# Designing a minibinder against a bacterial DUF2634 domain-containing protein

Target, a bacterial DUF2634 domain-containing protein: MTSINTFDLQLTPGELGQQQDLNRVDGRKNLAQAIVNRFYTRRGELTKLGHPSYGSRLYLLMGEPNNIRTRKLAELYIRECLEQESRIAEIKEIRFEPPSRDLDKRNVLLTTIILQPVGESTALNIQLAINL

Starting binder: MTLAEILVEGKQTGALPASALREMVRSMSKEEIKKTKAELFEMVYEVKDQDLNDAALDIYLMVWRVLSE

Predicted starting complex, target first:
Amino acid sequence: MTSINTFDLQLTPGELGQQQDLNRVDGRKNLAQAIVNRFYTRRGELTKLGHPSYGSRLYLLMGEPNNIRTRKLAELYIRECLEQESRIAEIKEIRFEPPSRDLDKRNVLLTTIILQPVGESTALNIQLAINL
Amino acid sequence: MTLAEILVEGKQTGALPASALREMVRSMSKEEIKKTKAELFEMVYEVKDQDLNDAALDIYLMVWRVLSE
């Protein structure tokens, strides 16, 4: 129910709209969905199912201000979570947008993750919205 | 002192430059890395002194970044 479990996952338009090898596109979508599922699951929630380390600690950021420390924690939790995903060969970049000029209620951490899947030459671009 | 504590103190006091800190991480065994990550996480989560906490967070991020080189 917390806002930090809300993610807006995007693939590049070329990956979704091109008429090309659908098996490759399906595999990239499957990896992207698996990553989102890991972020949506609180680490420790699946302990009774034999998966105590599955998931992320991103939920700990709820209520935190969108400042430099929160962004460092977000990167830490993202890297910790993705270490378990064996289909990722490399995390090329984790980037956060600066805080919105509208300080109203837009405590949203807009996140871009660029990663290299195993066995592919094309990076996967994942965009998230982490509600703080 | 554990490796996590050595890294964090070296960062906080300025006794170890960034290149030395990274080289220490590169020389660690898989078991040392596992233990050090766990201790750094606990420091980031539990330590109340803000300056020490910030150093621990910077070191923990450095460890993750070095291992992905």

Every structure and binding outcome here comes from computation, and nothing was measured.

## Charged and aromatic side chains of helices 3 and 4

The first trial, D58→E, was predicted to impair binding. In the starting design, which served as the initial baseline, D58 on helix 4 formed a salt bridge with the target's K72. Glutamate keeps the charge but is one carbon longer. The variant could not be placed reliably on the target, suggesting that reach mattered as well as charge.

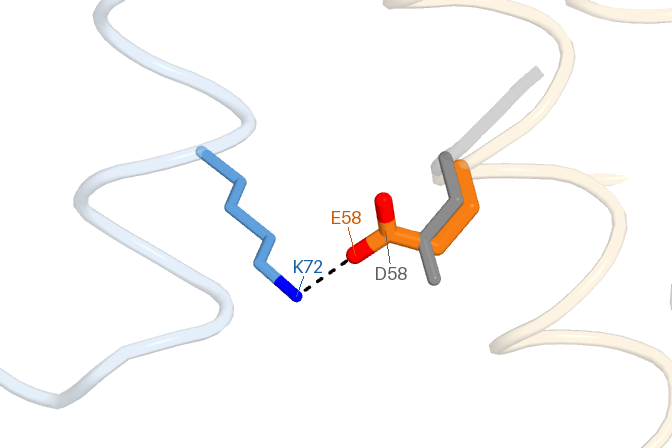
D58→E beside the target's K72, with the old side chain in gray, the new one in orange and the target in blue. Dashes in these pictures mark polar contacts in a single prediction; some don't hold up in repeat predictions, and the text doesn't count them.

With D49→S + L57→M + Y60→F + W64→K, predicted binding was weaker. D49, in a loop, had no stable contact. On helix 4, L57 lay against the target's R69, K72 and L73, Y60 against L76, and W64 across L76, R79, E80 and E83. Replacing a broad ring with lysine may have cost packing, but the binding mode was uncertain and no swap could be singled out.

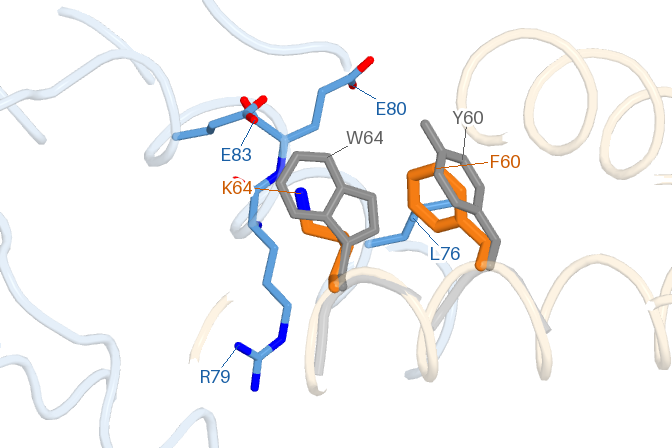
W64→K and Y60→F, overlaid on the earlier pose, with the target's L76, R79, E80 and E83.

K37→F was predicted to diminish binding. K37, on helix 3, had paired with the target's E83, and phenylalanine offers that carboxylate no countercharge. The missing salt bridge may explain why no dependable complex emerged.

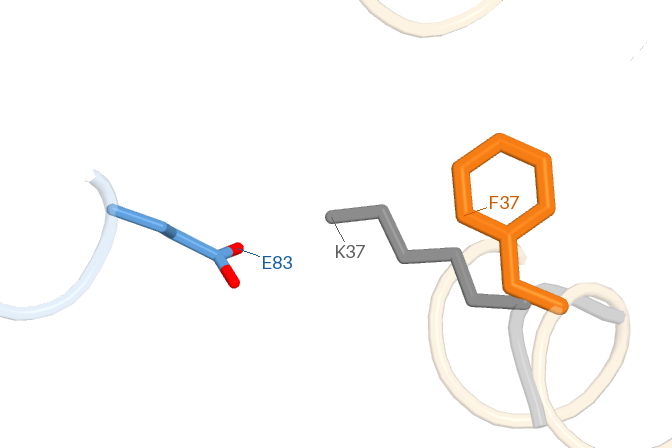
K37→F, superimposed on the earlier pose, near the target's E83.

## The face toward the target's L76 and Y77

The Y45→H variant was predicted to bind far more tightly. On helix 3, the tyrosine had rested against the target's L60, whereas histidine packed against the target's Y77 and hydrogen-bonded to it. Its smaller ring, with nitrogens able to donate or accept a hydrogen bond, apparently suited this partner. The variant became the baseline.

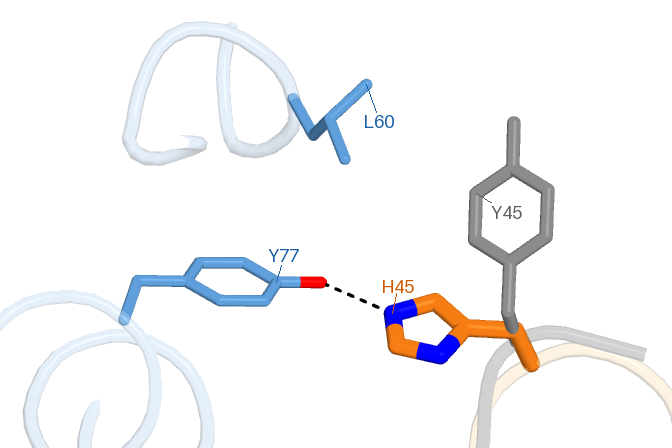
Y45→H with the target's L60 and Y77.

A18→F + H45→R + L61→A + W64→R was expected to be a much weaker binder. A18, on helix 2, had no lasting contact, but the other swaps replaced the ring touching the target's Y77, shortened the leucine covering K72, E75 and L76, and put a positive charge where tryptophan had met R79. Any of these could have left the pose unresolved.

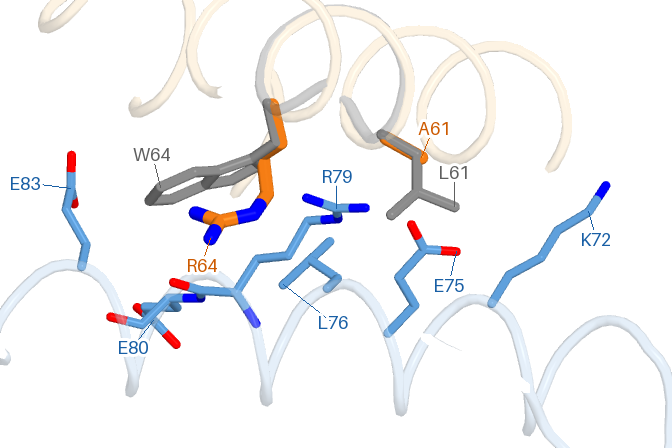
W64→R and L61→A, laid over the earlier pose, with the target's K72, E75, L76, R79, E80 and E83.

Predicted binding was also much weaker for K37→R + L57→M + L61→M + R65→H. Arginine retained the charge that had paired with the target's E83, but the mostly neutral histidine was a poor substitute for R65, on helix 4, in its salt bridge with E75. Both leucines flanking the target's K72 became more flexible methionines. No trustworthy arrangement was found, and the individual effects remained unknown.

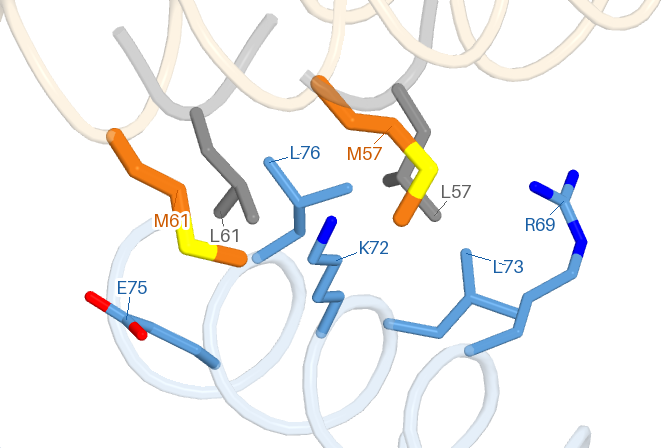
L57→M and L61→M with the target's R69, K72, L73, E75 and L76.

The combination T36→A + F41→K + H45→K + L57→M was predicted to impair binding severely. T36 had made no consistent contact. Further along helix 3, F41 had leaned on the target's R57, where a lysine might be repelled, and H45 had engaged Y77. These changes, along with the loss of the binder's L57, were all plausible reasons for an ill-defined complex.

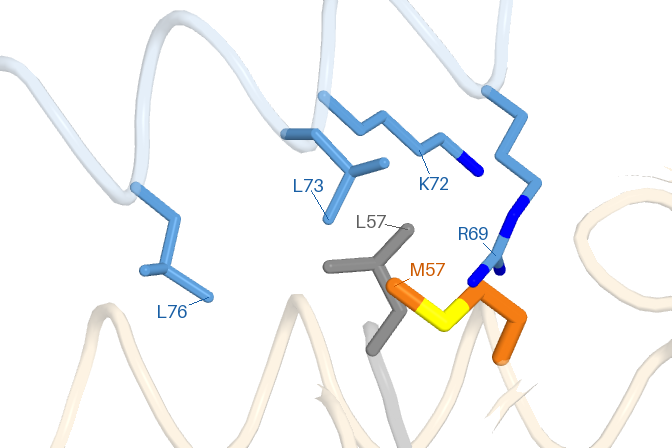
L57→M, overlaid on the earlier pose, with the target's R69, K72, L73 and L76.

On its own, Y60→M was predicted to diminish binding sharply. The binder's tyrosine had packed against the target's L76, and the methionine variant had no reliable placement. Since methionine is also hydrophobic, the ring's flat, rigid shape may have been what counted.

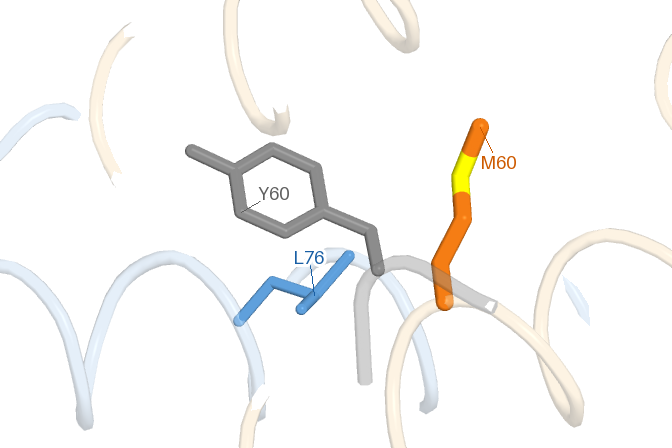
Y60→M next to the target's L76.

## Along the target helix from R69 to E83

N53→S was predicted to improve binding and was carried into the baseline. At this helix 4 position, both asparagine and serine hydrogen-bonded to the target's R69. A shorter side chain might make that bond with less strain, though the contacts alone did not explain the gain.

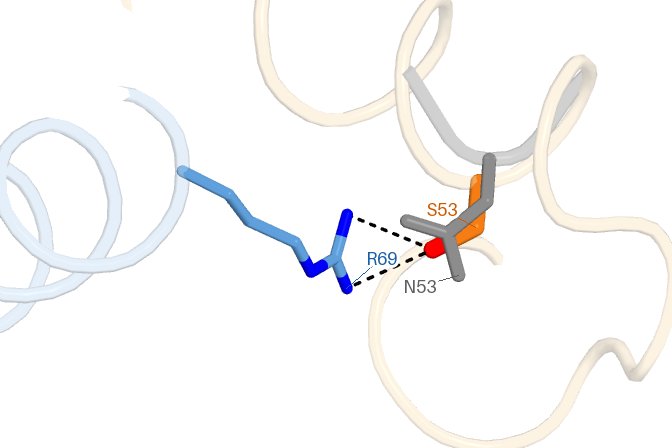
N53→S beside the target's R69.

The L57→I variant was predicted to bind more weakly. Leucine had been touching the target's K72 and L73, and isoleucine kept these while also reaching R69. Elsewhere, however, the binder's W64 lost its packing on E80. Isoleucine branches closer to the backbone and may have shifted how helix 4 sat, so an added local contact did not guarantee a better interface.

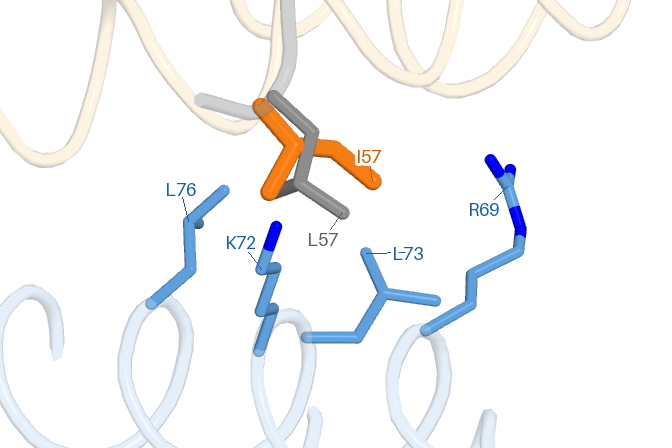
L57→I among the target's R69, K72, L73 and L76.

V44→I + Q50→R + Y60→H + W64→Y was predicted to boost binding greatly, and all four swaps entered the baseline. I44, on helix 3, kept valine's backbone hydrogen bond to the target's R69. On helix 4, Q50 had only grazed R69, while R50 packed against it despite their like charges, as arginines can when they stack. H60 maintained a ring against L76. Where W64 had covered R79, E80 and E83, Y64 covered L76 and R79 and hydrogen-bonded to E83. The gain could be credited only to the set.

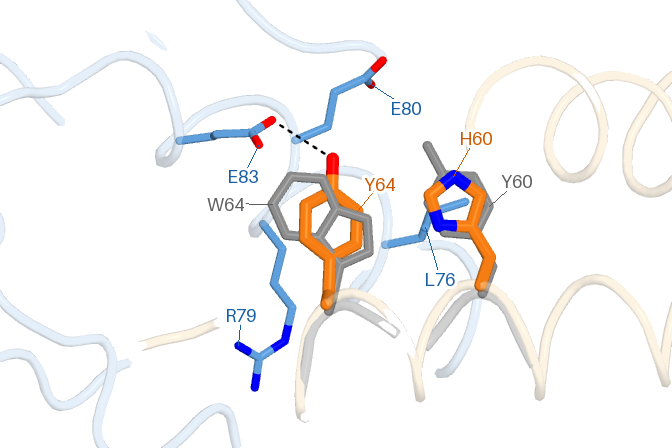
W64→Y and Y60→H with the target's L76, R79, E80 and E83.

After I44→K, predicted binding was far weaker. The lysine lay against the target's L73 and L76, but the backbone hydrogen bond to R69 disappeared, and the binder's H45 lost both its bond to Y77 and its packing there. A long, charged side chain beside those leucines probably displaced this part of helix 3.

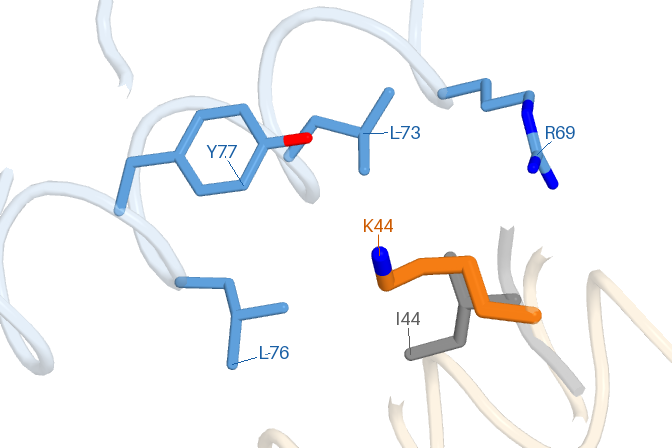
I44→K with the target's R69, L73, L76 and Y77.

Y64→F left predicted binding essentially unchanged, and the baseline kept tyrosine. Phenylalanine gave up the hydrogen bond to the target's E83, stayed against L76 and R79, and added contact with E80. The ring therefore seemed more important than its hydroxyl, unless the new packing made up for the lost bond.

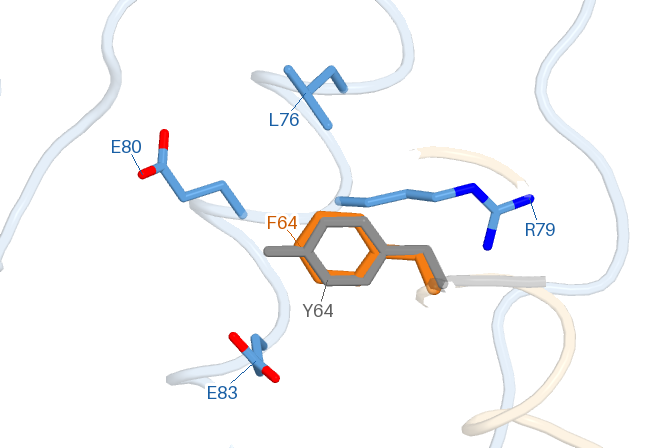
Y64→F with the target's L76, R79, E80 and E83.

## The middle and ends of helix 4

K37→I + F41→M + L61→H + R65→Q was expected to be a far weaker binder. The swaps removed the positive partners of the target's E83 and E75, took away the ring against its R57, and put a polar group where leucine had covered K72, E75 and L76. With the pose in doubt, these losses could not be weighed separately.

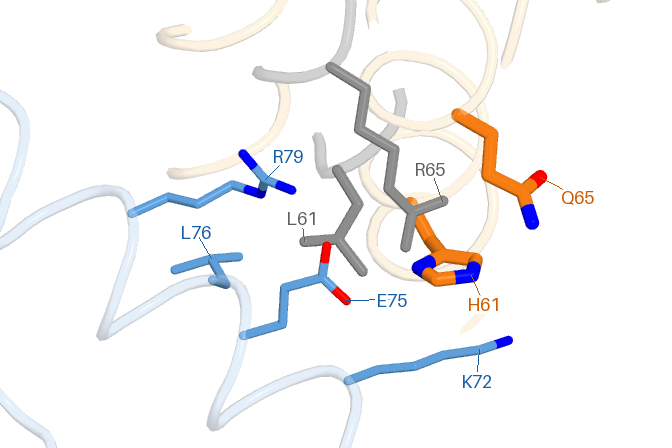
L61→H and R65→Q with the target's K72, E75, L76 and R79.

R50→V + L61→Q + S68→A + E69→L was predicted to impair binding substantially. V50 lost arginine's contact with the target's R69. Q61 touched and hydrogen-bonded to E75 but no longer covered K72 or L76, and the binder's L57 also slipped off L76. In the binder's tail, A68 lost serine's faint contact with R79, while the previously uninvolved position 69 merely brushed R79 and E83. The new hydrogen bond apparently could not offset the lost packing.

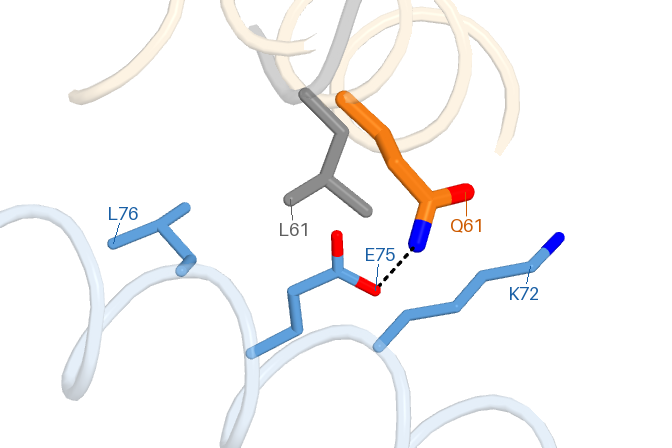
L61→Q with the target's K72, E75 and L76.

With H60→M, the design was predicted to bind much more weakly. Histidine had rested on the target's L76, and methionine again left the complex poorly defined. The same result from both tyrosine and histidine strengthened the inference that this position needed a ring.

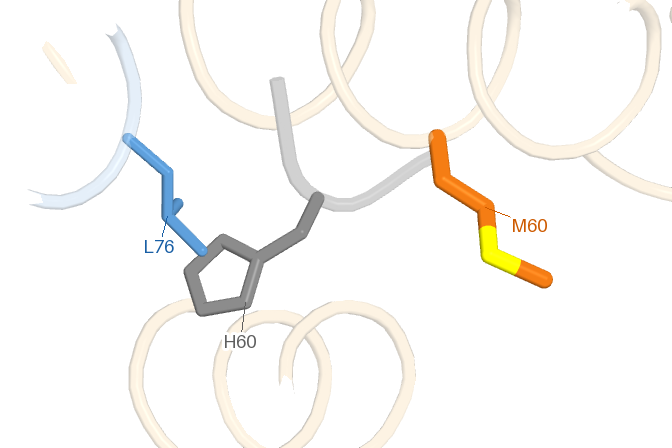
H60→M beside the target's L76.

R50→M was predicted to diminish binding greatly. Removing a positive charge near the target's R69 might have seemed helpful, but the arginine had also packed against that residue, and no convincing pose remained. Glutamine had served in earlier baselines, whereas methionine and the valine-containing variant fared poorly, hinting at a preference for a polar side chain.

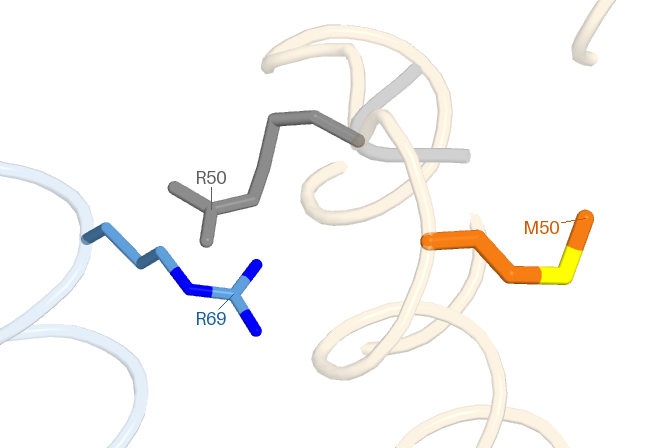
R50→M, superimposed on the earlier pose, near the target's R69.

## The whole interface

The best design carried V44→I + Y45→H + Q50→R + N53→S + Y60→H + W64→Y. It had a confidently modelled interface and was predicted to bind far more tightly than the starting design.

Final binder: MTLAEILVEGKQTGALPASALREMVRSMSKEEIKKTKAELFEMIHEVKDRDLSDAALDIHLMVYRVLSE

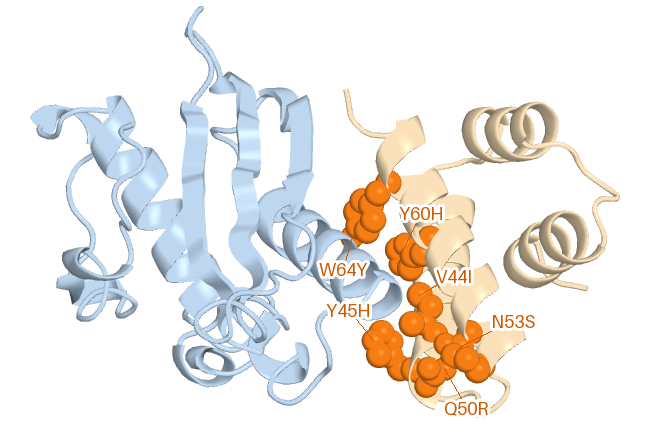
The final complex, with the target in pale blue, the binder in pale orange and the side chains that differ from the start as orange spheres.

## What this target wants from a binder

The predictions favored close packing along the target helix from R69 to E83. Binder leucines at 57 and 61 covered the stretch from K72 to L76, supported by a ring at 60 and tyrosine or phenylalanine at 64. On helix 3, they favored histidine at 45 against the target's Y77, next to a branched hydrophobic residue at 44 whose backbone bonded to R69.

Around this core, the favored designs met the target's R69 with R50, S53 and D54, its K72 with D58, its E75 with R65, and its E83 with K37, while F41 rested on the target's R57. Support for F41, L61 and R65 came only from contacts and combined swaps, and D54 was never varied.

The predictions argued against methionine at binder positions 50 or 60, lysine at 44, phenylalanine at 37, and even the conservative swaps L57→I and D58→E. Matching charge or hydrophobicity was not enough, and the length and shape of each side chain appeared to matter too.